# Mutating a minibinder against a CBS domain protein

The target is a CBS domain protein from Bacillales incertae sedis.

Target sequence: MQVQEIMAKRVISVKHDDTVRTAAQRMRDHEIGALPVLDAHDRLAGILTDRDIVRRVVAEGKPDTTAVKEVMTPNPVTVSPTDDVRFVAKQMSEKQIRRLPVVDGGRVVGMVAVKDLADHAETLKYTDTVIREVSEDYAEHRQEVH

Starting minibinder: MTFKEIFEKGQKKLEEAAKKAKSKEEFAEMAKKLIEELAEDFKKEMGVSDGEKLDPNPPDGGPLTPLEQLIVFRLALERVFPFLFEAL

The two are predicted to dock like this:
């Protein structure tokens, strides 16, 4: 199963010149904790999380007019739309990342989160699929040499 | 012990099961059972409750919760199985 089959295709983002206040308002309004940050050409420039705002703006005494580019994580970890979702799961766990931008040709085409993987967890049990397929093949081709 | 270390131990157990299995069908049944056992062991070690549900709107930028780690751990092991199965 590929990431593009389960990802959120409607991506809420901010521009690198937007204020942290604008970013926080979008996080609140859309009930999301991470925003991809786009440059002037709509290409992925970074990622900003609600934790980044707490730690890098509020805790540092910076104003809410601070530009997103000053406090974002540049060059974020991303995945491809054709990546296997189980590979993405390993990446999320090893890097402790709950949500990843899906990027194709420098453009953000989606977002994938642990919750998206959880919602499809039963269809991602590859062992059950293989066991079923092997049992069906054996029953259909039992005259084959073993 | 890190997630990587726990995952690598689970992968090694799957590799050992592939060597012990006498058929592809037997390996598939062994692997299914082993993955379920490893996930249950992980669940106990991390303190995941049986009725625990994912937070639909968790704080971002922090480490994965024990339940989130269990979900991704199981899926990561499920990716190892087909490589071993096809090699038989």
């Amino acid at each position: 199963m590929q990431v593009q089959e389960i990802m959120a295709k409607r991506v809420i983002s901010v521009k690198h010149d937007d204020t942290v206040r604008t970013a926080a308002q979008r996080m609140r309004d859309h009930e999301i904790g991470a925003l991809p940050v786009l440059d002037a050409h709509d290409r992925l420039a970074g990622i900003l999380t609600d934790r980044d705002i707490v730690r890098r703006v509020v805790a540092e005494g910076k104003p809410d007019t601070t530009a997103v580019k000053e406090v974002m994580t540049p060059n974020p970890v991303t995945v491809s739309p054709t990546d296997d979702v189980r590979f993405v799961a390993k990446q999320m766990s090893e890097k402790q990342i709950r949500r990843l931008p899906v990027v194709d040709g420098g453009r953000v085409v989606g977002m994938v989160a642990v919750k998206d993987l959880a919602d499809h967890a039963e269809t991602l049990k590859y062992t059950d699929t293989v066991i079923r397929e092997v049992s069906e093949d054996y029953a259909e081709h039992r005259q084959e040499v073993h | 012990m890190t997630f990587k270390e726990i995952f690598e131990k689970g992968q090694k157990k799957l590799e050992e099961a592939a060597k012990k299995a006498k058929s592809k069908e037997e390996f598939a049944e062994m692997a299914k059972k082993l993955i379920e056992e490893l996930a249950e062991d992980f669940k106990k070690e991390m303190g995941v409750s049986d009725g625990e549900k994912l937070d639909p709107n968790p704080p971002d930028g922090g480490p994965l919760t024990p339940l989130e780690q269990l979900i991704v751990f199981r899926l990561a092991l499920e990716r190892v199985f087909p490589f071993l199965f096809e090699a038989l």

Every structure and binding effect described here was computed, and none was measured.

## 1. F7W and P59T

In the binder's first helix, Phe7 rested against the target's Lys90, while Pro59, in its loop, made a backbone hydrogen bond to target Arg98. The mutant ranked worse, so the starting sequence remained the working design. No reliable pose emerged, leaving it unclear whether the larger ring or the loss of a rigid proline mattered.

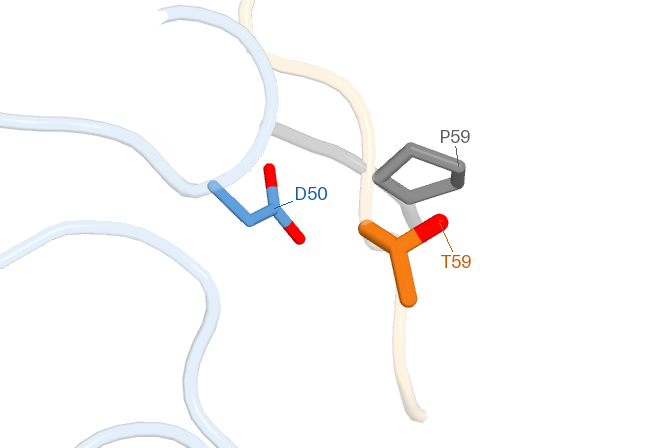
P59T near target Asp50, with the old side chain in gray, the new one in orange and target residues in blue. Throughout, dashed lines are the polar contacts of just the one model drawn; the text counts only contacts that most of the models share.

## 2. P59E and G61Y

Both mutations fell in the binder's loop, where the backbones of Pro59 and Gly61 bonded to target Arg98 and Arg51, respectively. Computed binding went down, and the pair was dropped. The model could not place this mutant with any certainty. Proline and glycine have unusual backbone preferences, so replacing both may have disturbed the loop's shape.

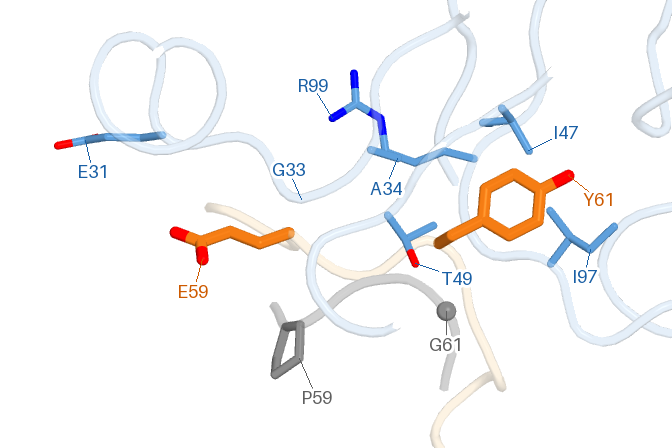
G61Y and P59E, with target residues including Gly33, Ala34, Thr49 and Arg99.

## 3. F3Y and P82M

The binder's Phe3, in helix 1, lay against target Ser93 and Glu94, and its Pro82, in helix 3, touched target Tyr126. This mutant brought a large predicted gain and became the working design.

Tyr3 hydrogen-bonded to the target's Ser93 and leaned on Gln96, while Met82 reached the target's Arg86 as well as Tyr126. A hydroxyl suits that polar patch, and removing a proline may have steadied helix 3, but this mutant alone could not divide the credit.

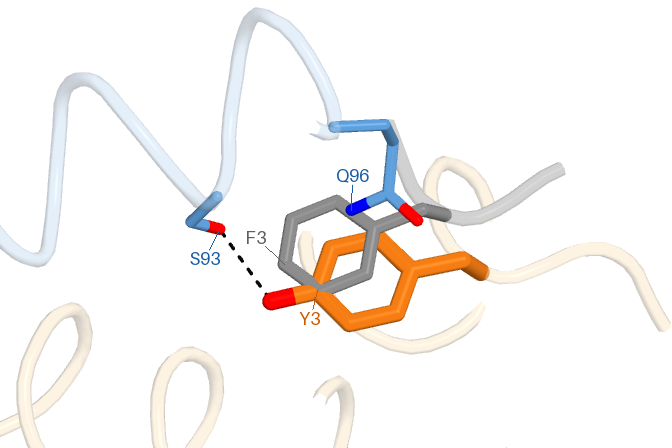
F3Y beside target Ser93 and Gln96, with the old binder laid onto the new pose.

## 4. E78S

Glu78, in binder helix 3, lay against target Lys125 and hydrogen-bonded to Thr127 and to the backbone of Tyr126 and Thr127. With serine there, the binder was less likely to bind, by the model, and the glutamate stayed. Ser78 only grazed target Arg86 and Thr127, probably because it was too short to reach the backbone groups that had held the carboxylate.

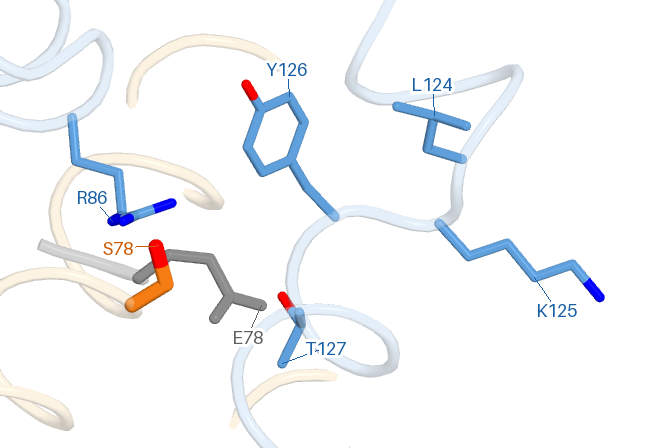
E78S with target Arg86 and the stretch from Leu124 to Thr127.

## 5. I35H

Ile35, in binder helix 2, only brushed target Thr127. Computed binding was essentially unchanged, and the mutation was not kept. His35 settled against target Leu124, but binder Glu36 lost its salt bridge to target Lys125, so small gains and losses may have cancelled.

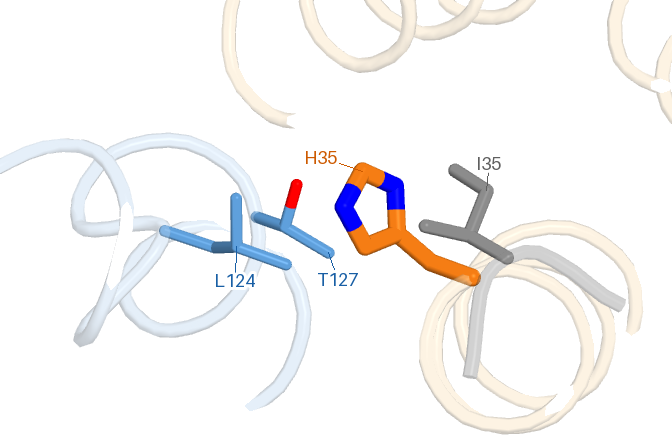
I35H near target Leu124 and Thr127.

## 6. L54M and E68N

Leu54, in the binder's loop, touched target Lys115. Glu68, in helix 3, formed a salt bridge with target Arg98 and lay against Val114. The result was a large predicted loss, and the mutant was discarded.

The pose shifted: Met54 found no lasting partner, and Asn68 sat against target Ala118 instead. Losing the charge that paired with the arginine is a plausible cause, though L54M may have contributed.

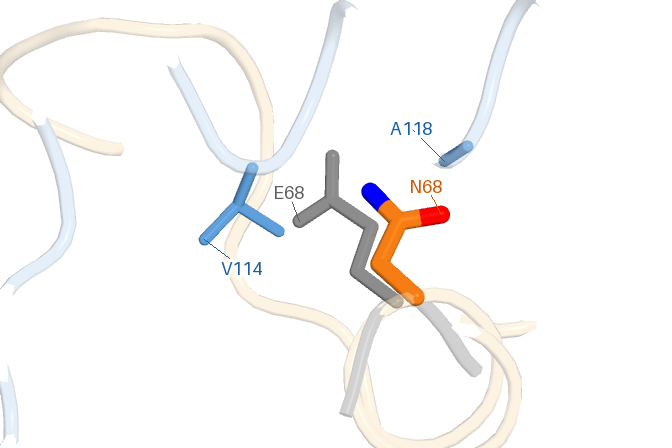
E68N with target Val114 and Ala118, the old binder laid onto the new pose.

## 7. L64K and E68Q

The binder's loop residue Leu64 nestled against target Gln96 and Arg98, the arginine that binder Glu68 also engaged. Computed binding went down sharply, and neither mutation was kept. The model found no dependable pose. Adding a positive charge and removing a negative one beside an arginine probably made that patch unwelcoming.

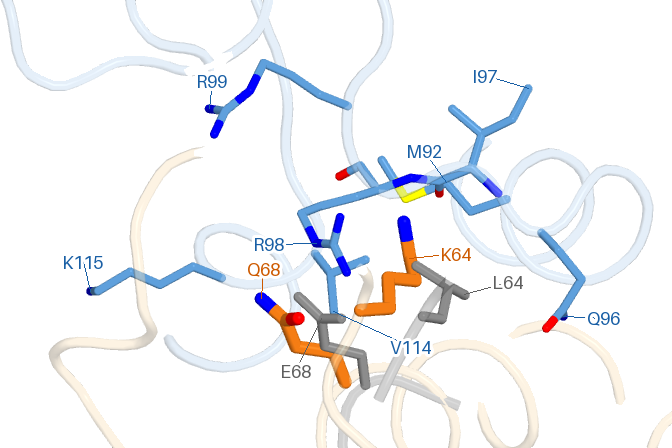
L64K and E68Q laid onto the earlier design's pose, with target residues including Gln96, Arg98 and Val114.

## 8. A31L and P59L

Ala31, in binder helix 2, barely reached target Thr127, and Pro59 held its backbone bond to target Arg98. The mutant ranked worse and was set aside.

Leu31 met target Val130 and Ile131, while Leu59 touched target Asp50 and kept the backbone bond. However, binder Ala28 and Glu29 came away from Ile131, so the new bulk may have displaced existing packing.

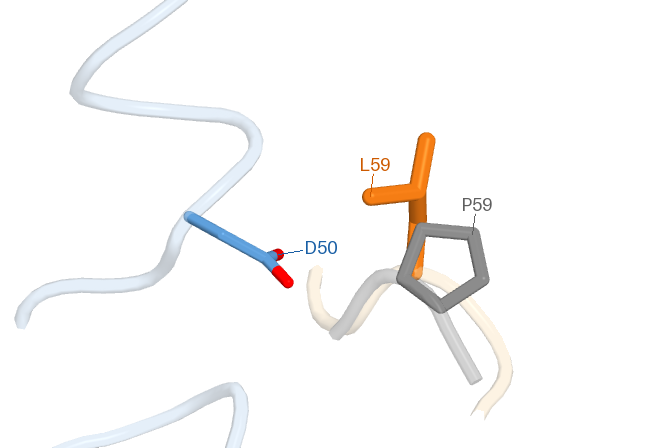
P59L beside target Asp50.

## 9. R74Q and M82P

In binder helix 3, Arg74 sat near the like charge of target Lys125, and Met82 lay against target Arg86 and Tyr126. The mutant was far less likely to bind, by the model, so the working design stood.

Gln74 had no stable contact, and Pro82 touched only Tyr126. Any relief from charge repulsion was apparently outweighed. The returning proline is a reasonable suspect, although it was not tested alone.

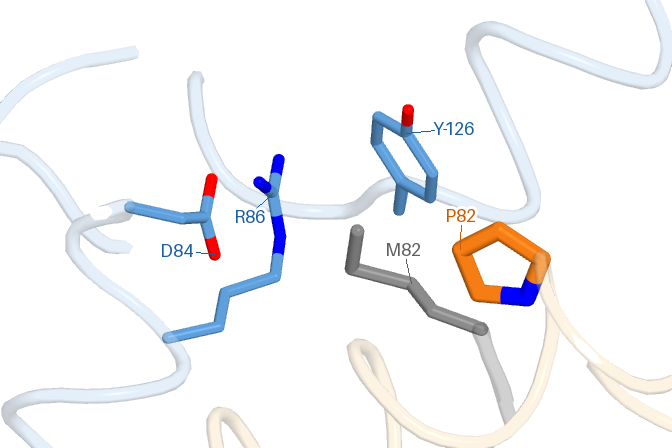
M82P with target Asp84, Arg86 and Tyr126.

## 10. L64F

This mutation put an aromatic ring in place of the binder leucine that lay against target Gln96 and Arg98. It produced a large predicted loss, and leucine was retained.

Phe64 spread further over the target, reaching Met92, Ser93, Ile97 and Val114. Meanwhile, binder Val72 lost Met92 and Val114, and binder Gln69 lost its hydrogen bond to Gln96. The ring seems to have competed with its own neighbors for space.

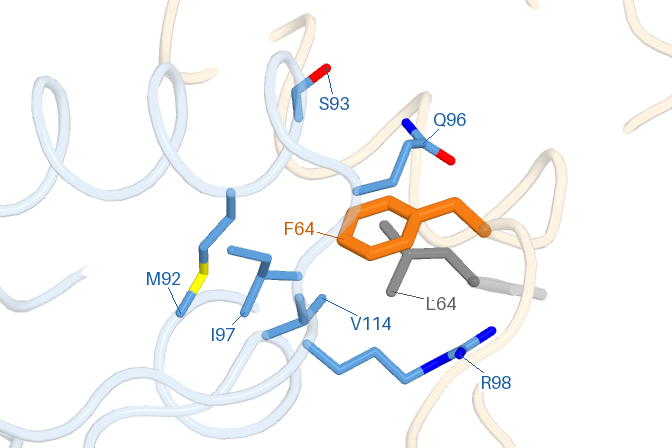
L64F with target Met92, Ser93, Gln96, Ile97, Arg98 and Val114.

## 11. L75G

Leu75, midway along binder helix 3, sat against target Ala89, Leu117 and Leu124. Computed binding went up by a large margin, and the mutant became the working design.

Gly75 merely skimmed target Arg86 and Ala89, so new contacts did not explain the gain. Glycine usually weakens a helix, and this one gave up hydrophobic packing too. One possibility is that removing the side chain let the helix sit more comfortably on the target.

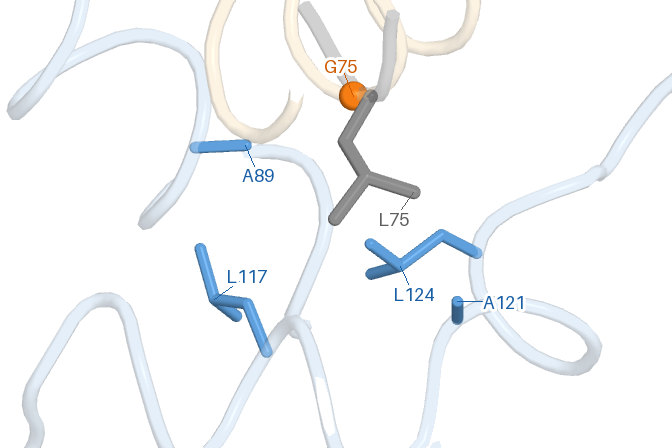
L75G with target Ala89, Leu117, Ala121 and Leu124.

## 12. E29H and E68D

Glu29, in binder helix 2, touched target Ile131, while Glu68 paired with target Arg98 and contacted Val114. The mutant ranked worse and was not carried forward. Both new residues kept those contacts, leaving the loss largely unexplained, though binder Asp60 did lose a backbone bond to Arg98.

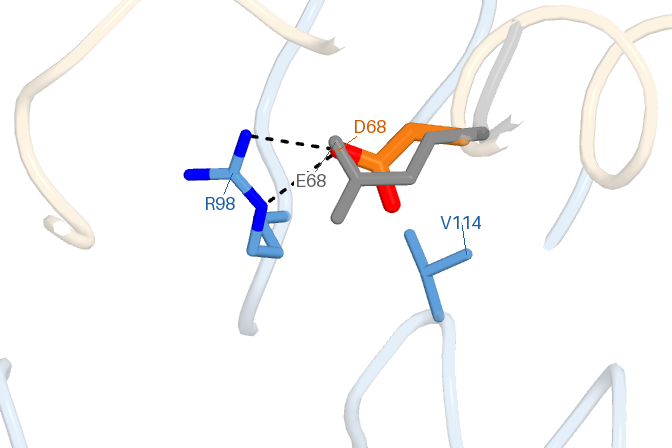
E68D with target Arg98 and Val114.

## 13. A76Q

The small Ala76, in binder helix 3, rested on target Lys90. Glutamine made binding less likely, by the model, and was rejected. Gln76 hydrogen-bonded to target Ser93, while binder Tyr3 lost its own bond to that serine and its contact with Gln96. The longer side chain may simply have taken over a partner that was already well served.

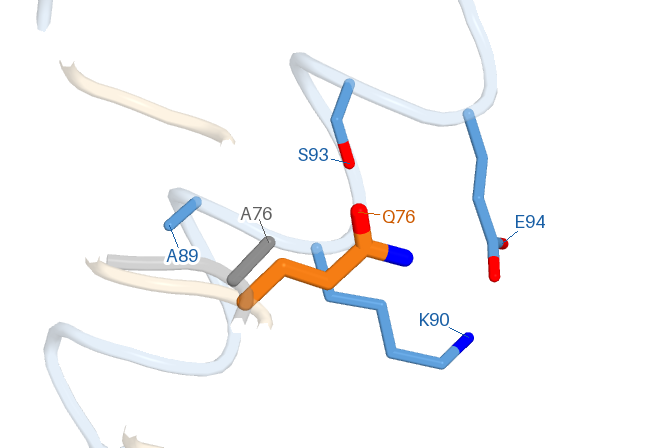
A76Q with target Ala89, Lys90, Ser93 and Glu94.

## 14. P58V and R79Y

The binder's loop residue Pro58 touched target Arg98, and Arg79, in helix 3, lay across target Arg86, Phe87 and Lys90. Together the mutations gave a predicted gain, making this the working design.

Val58 only brushed Arg98, Tyr79 kept the arginine's partners, and binder Gly61 gained a backbone bond to target Asp50. A neutral ring probably suits a phenylalanine flanked by positive residues better than another positive charge does, though the loop change may also have helped.

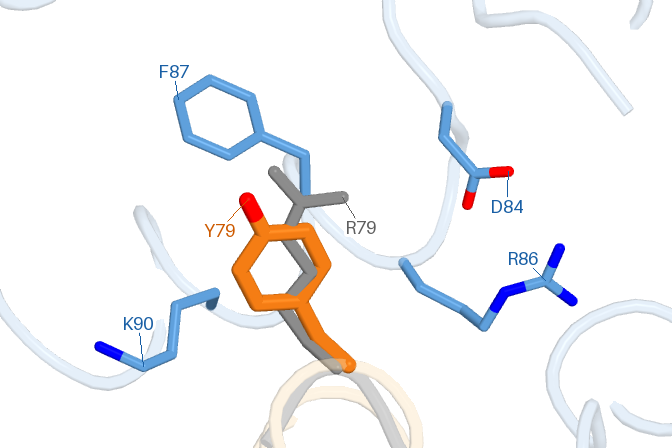
R79Y with target Asp84, Arg86, Phe87 and Lys90.

## 15. L64Q and E86D

Binder Leu64 now contacted target Gln96, Ile97 and Arg98, and binder Glu86, late in helix 3, hydrogen-bonded to target Tyr126. Computed binding went down, so both were left as they were.

Asp86 kept its bond, and Gln64 made hydrogen bonds to target Gln96 and the backbone of Met92 and Ile97. Yet binder Asp60, Gly62 and Pro63 lost their backbone bonds to Arg98, suggesting that the new polar contacts came at the cost of the loop's fit.

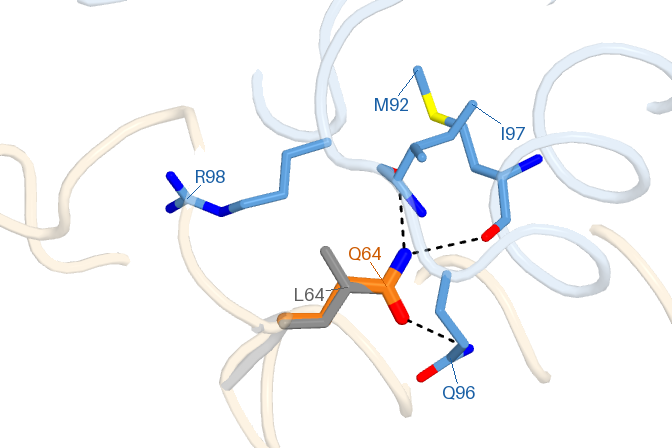
L64Q with target Met92, Gln96, Ile97 and Arg98.

## 16. L64F and E78D

Phenylalanine again replaced the binder leucine beside target Gln96, Ile97 and Arg98. Aspartate replaced Glu78, which touched target Arg86, Leu124 and Lys125 and bonded to Tyr126 and Thr127. This mutant ranked worse and was dropped.

Phe64 kept the leucine's partners, but binder Val72 again lost target Val114. Asp78 held the Tyr126 backbone and let go of Thr127. As with serine, reach appeared to matter at position 78, although L64F had already ranked worse on its own.

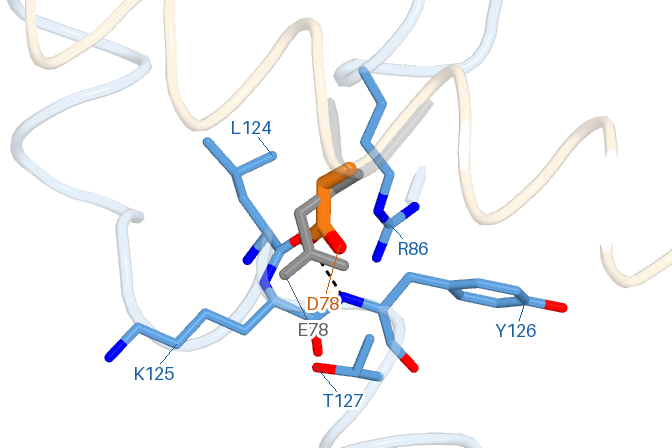
E78D with target Arg86 and Leu124 through Thr127.

## 17. G62D and V80S

Gly62, in the binder's loop, made a backbone bond to target Arg98, and Val80, in helix 3, grazed target Lys90. The ranking hardly moved, and the working design was retained.

Asp62 preserved the bond and added a salt bridge to target Arg51. Ser80 had no lasting contact, and binder Phe7 and Ala76 came away from Lys90, perhaps offsetting the new charge pair.

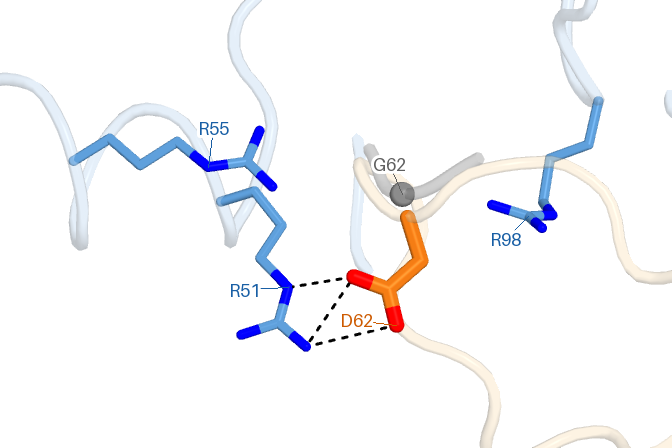
G62D with target Arg51, Arg55 and Arg98.

## 18. L64P and G75Y

Binder Leu64 lay along target Gln96, Ile97 and Arg98, while Gly75 only just reached target Arg86, Ala89 and Leu124. The pair caused a large predicted loss and was discarded.

Pro64 lost Ile97, and the backbone bonds from binder Asp60, Gly62 and Pro63 to Arg98 disappeared. Tyr75 bonded to the backbone of target Ala121 and touched Leu124. A distorted loop, renewed bulk at position 75, or both could account for the result.

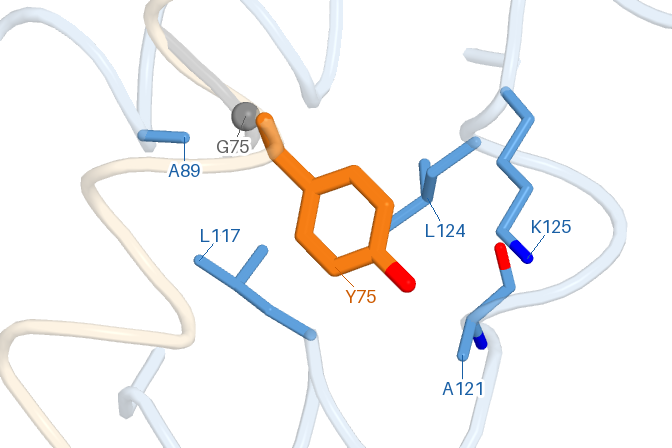
G75Y with target Ala89, Leu117, Ala121, Leu124 and Lys125.

## 19. Y3F

This mutation removed only the hydroxyl of binder Tyr3, which hydrogen-bonded to target Ser93 and lay against Gln96. Computed binding went down, and tyrosine stayed. Phe3 still touched Ser93 but lost both the bond and the Gln96 contact, supporting a role for the hydroxyl in the earlier gain.

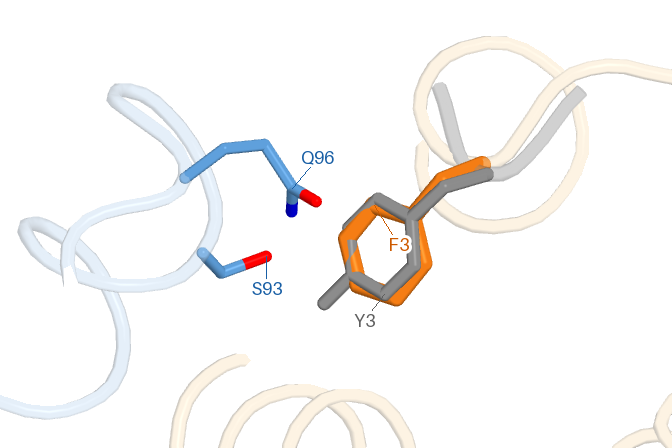
Y3F with target Ser93 and Gln96.

## What this target wants from a binder

The best design was the one from mutant 14, carrying F3Y, P58V, L75G, R79Y and P82M. It ranked far better than the start, with a confidently predicted interface.

Final sequence: MTYKEIFEKGQKKLEEAAKKAKSKEEFAEMAKKLIEELAEDFKKEMGVSDGEKLDPNVPDGGPLTPLEQLIVFRGALEYVFMFLFEAL

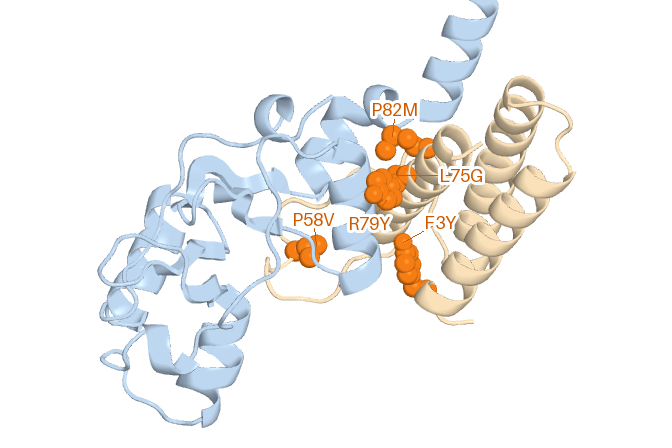
The final complex, with the target in pale blue, the binder in pale orange and side chains that differ from the start as orange spheres.

The predictions favor a binder loop whose backbone bonds to target Arg98 and Asp50, with binder Asp60 pairing with target Arg99. Beside it, they favor leucine at position 64 and glutamate at 68, facing Arg98. Every mutant altering either position ranked worse, though only L64F was tested alone.

Along helix 3, they favor small residues at 75 and 76, and a glutamate at 78 long enough to reach target Tyr126 and Thr127. Tyrosine at 79 and methionine at 82 suit the surface around target Arg86, though each arrived with another mutation. Binder Ile71, Val72, Phe81 and Phe85 supply hydrophobic packing in the model but were never varied. In helix 1, the predictions favor a tyrosine at 3 that can bond to target Ser93.

They argue against removing negative charge near target Arg98, shortening binder Glu78, restoring proline to helix 3, and adding bulk at 64, 75 or 76. Extra contacts often accompanied a predicted loss when neighboring residues gave up theirs.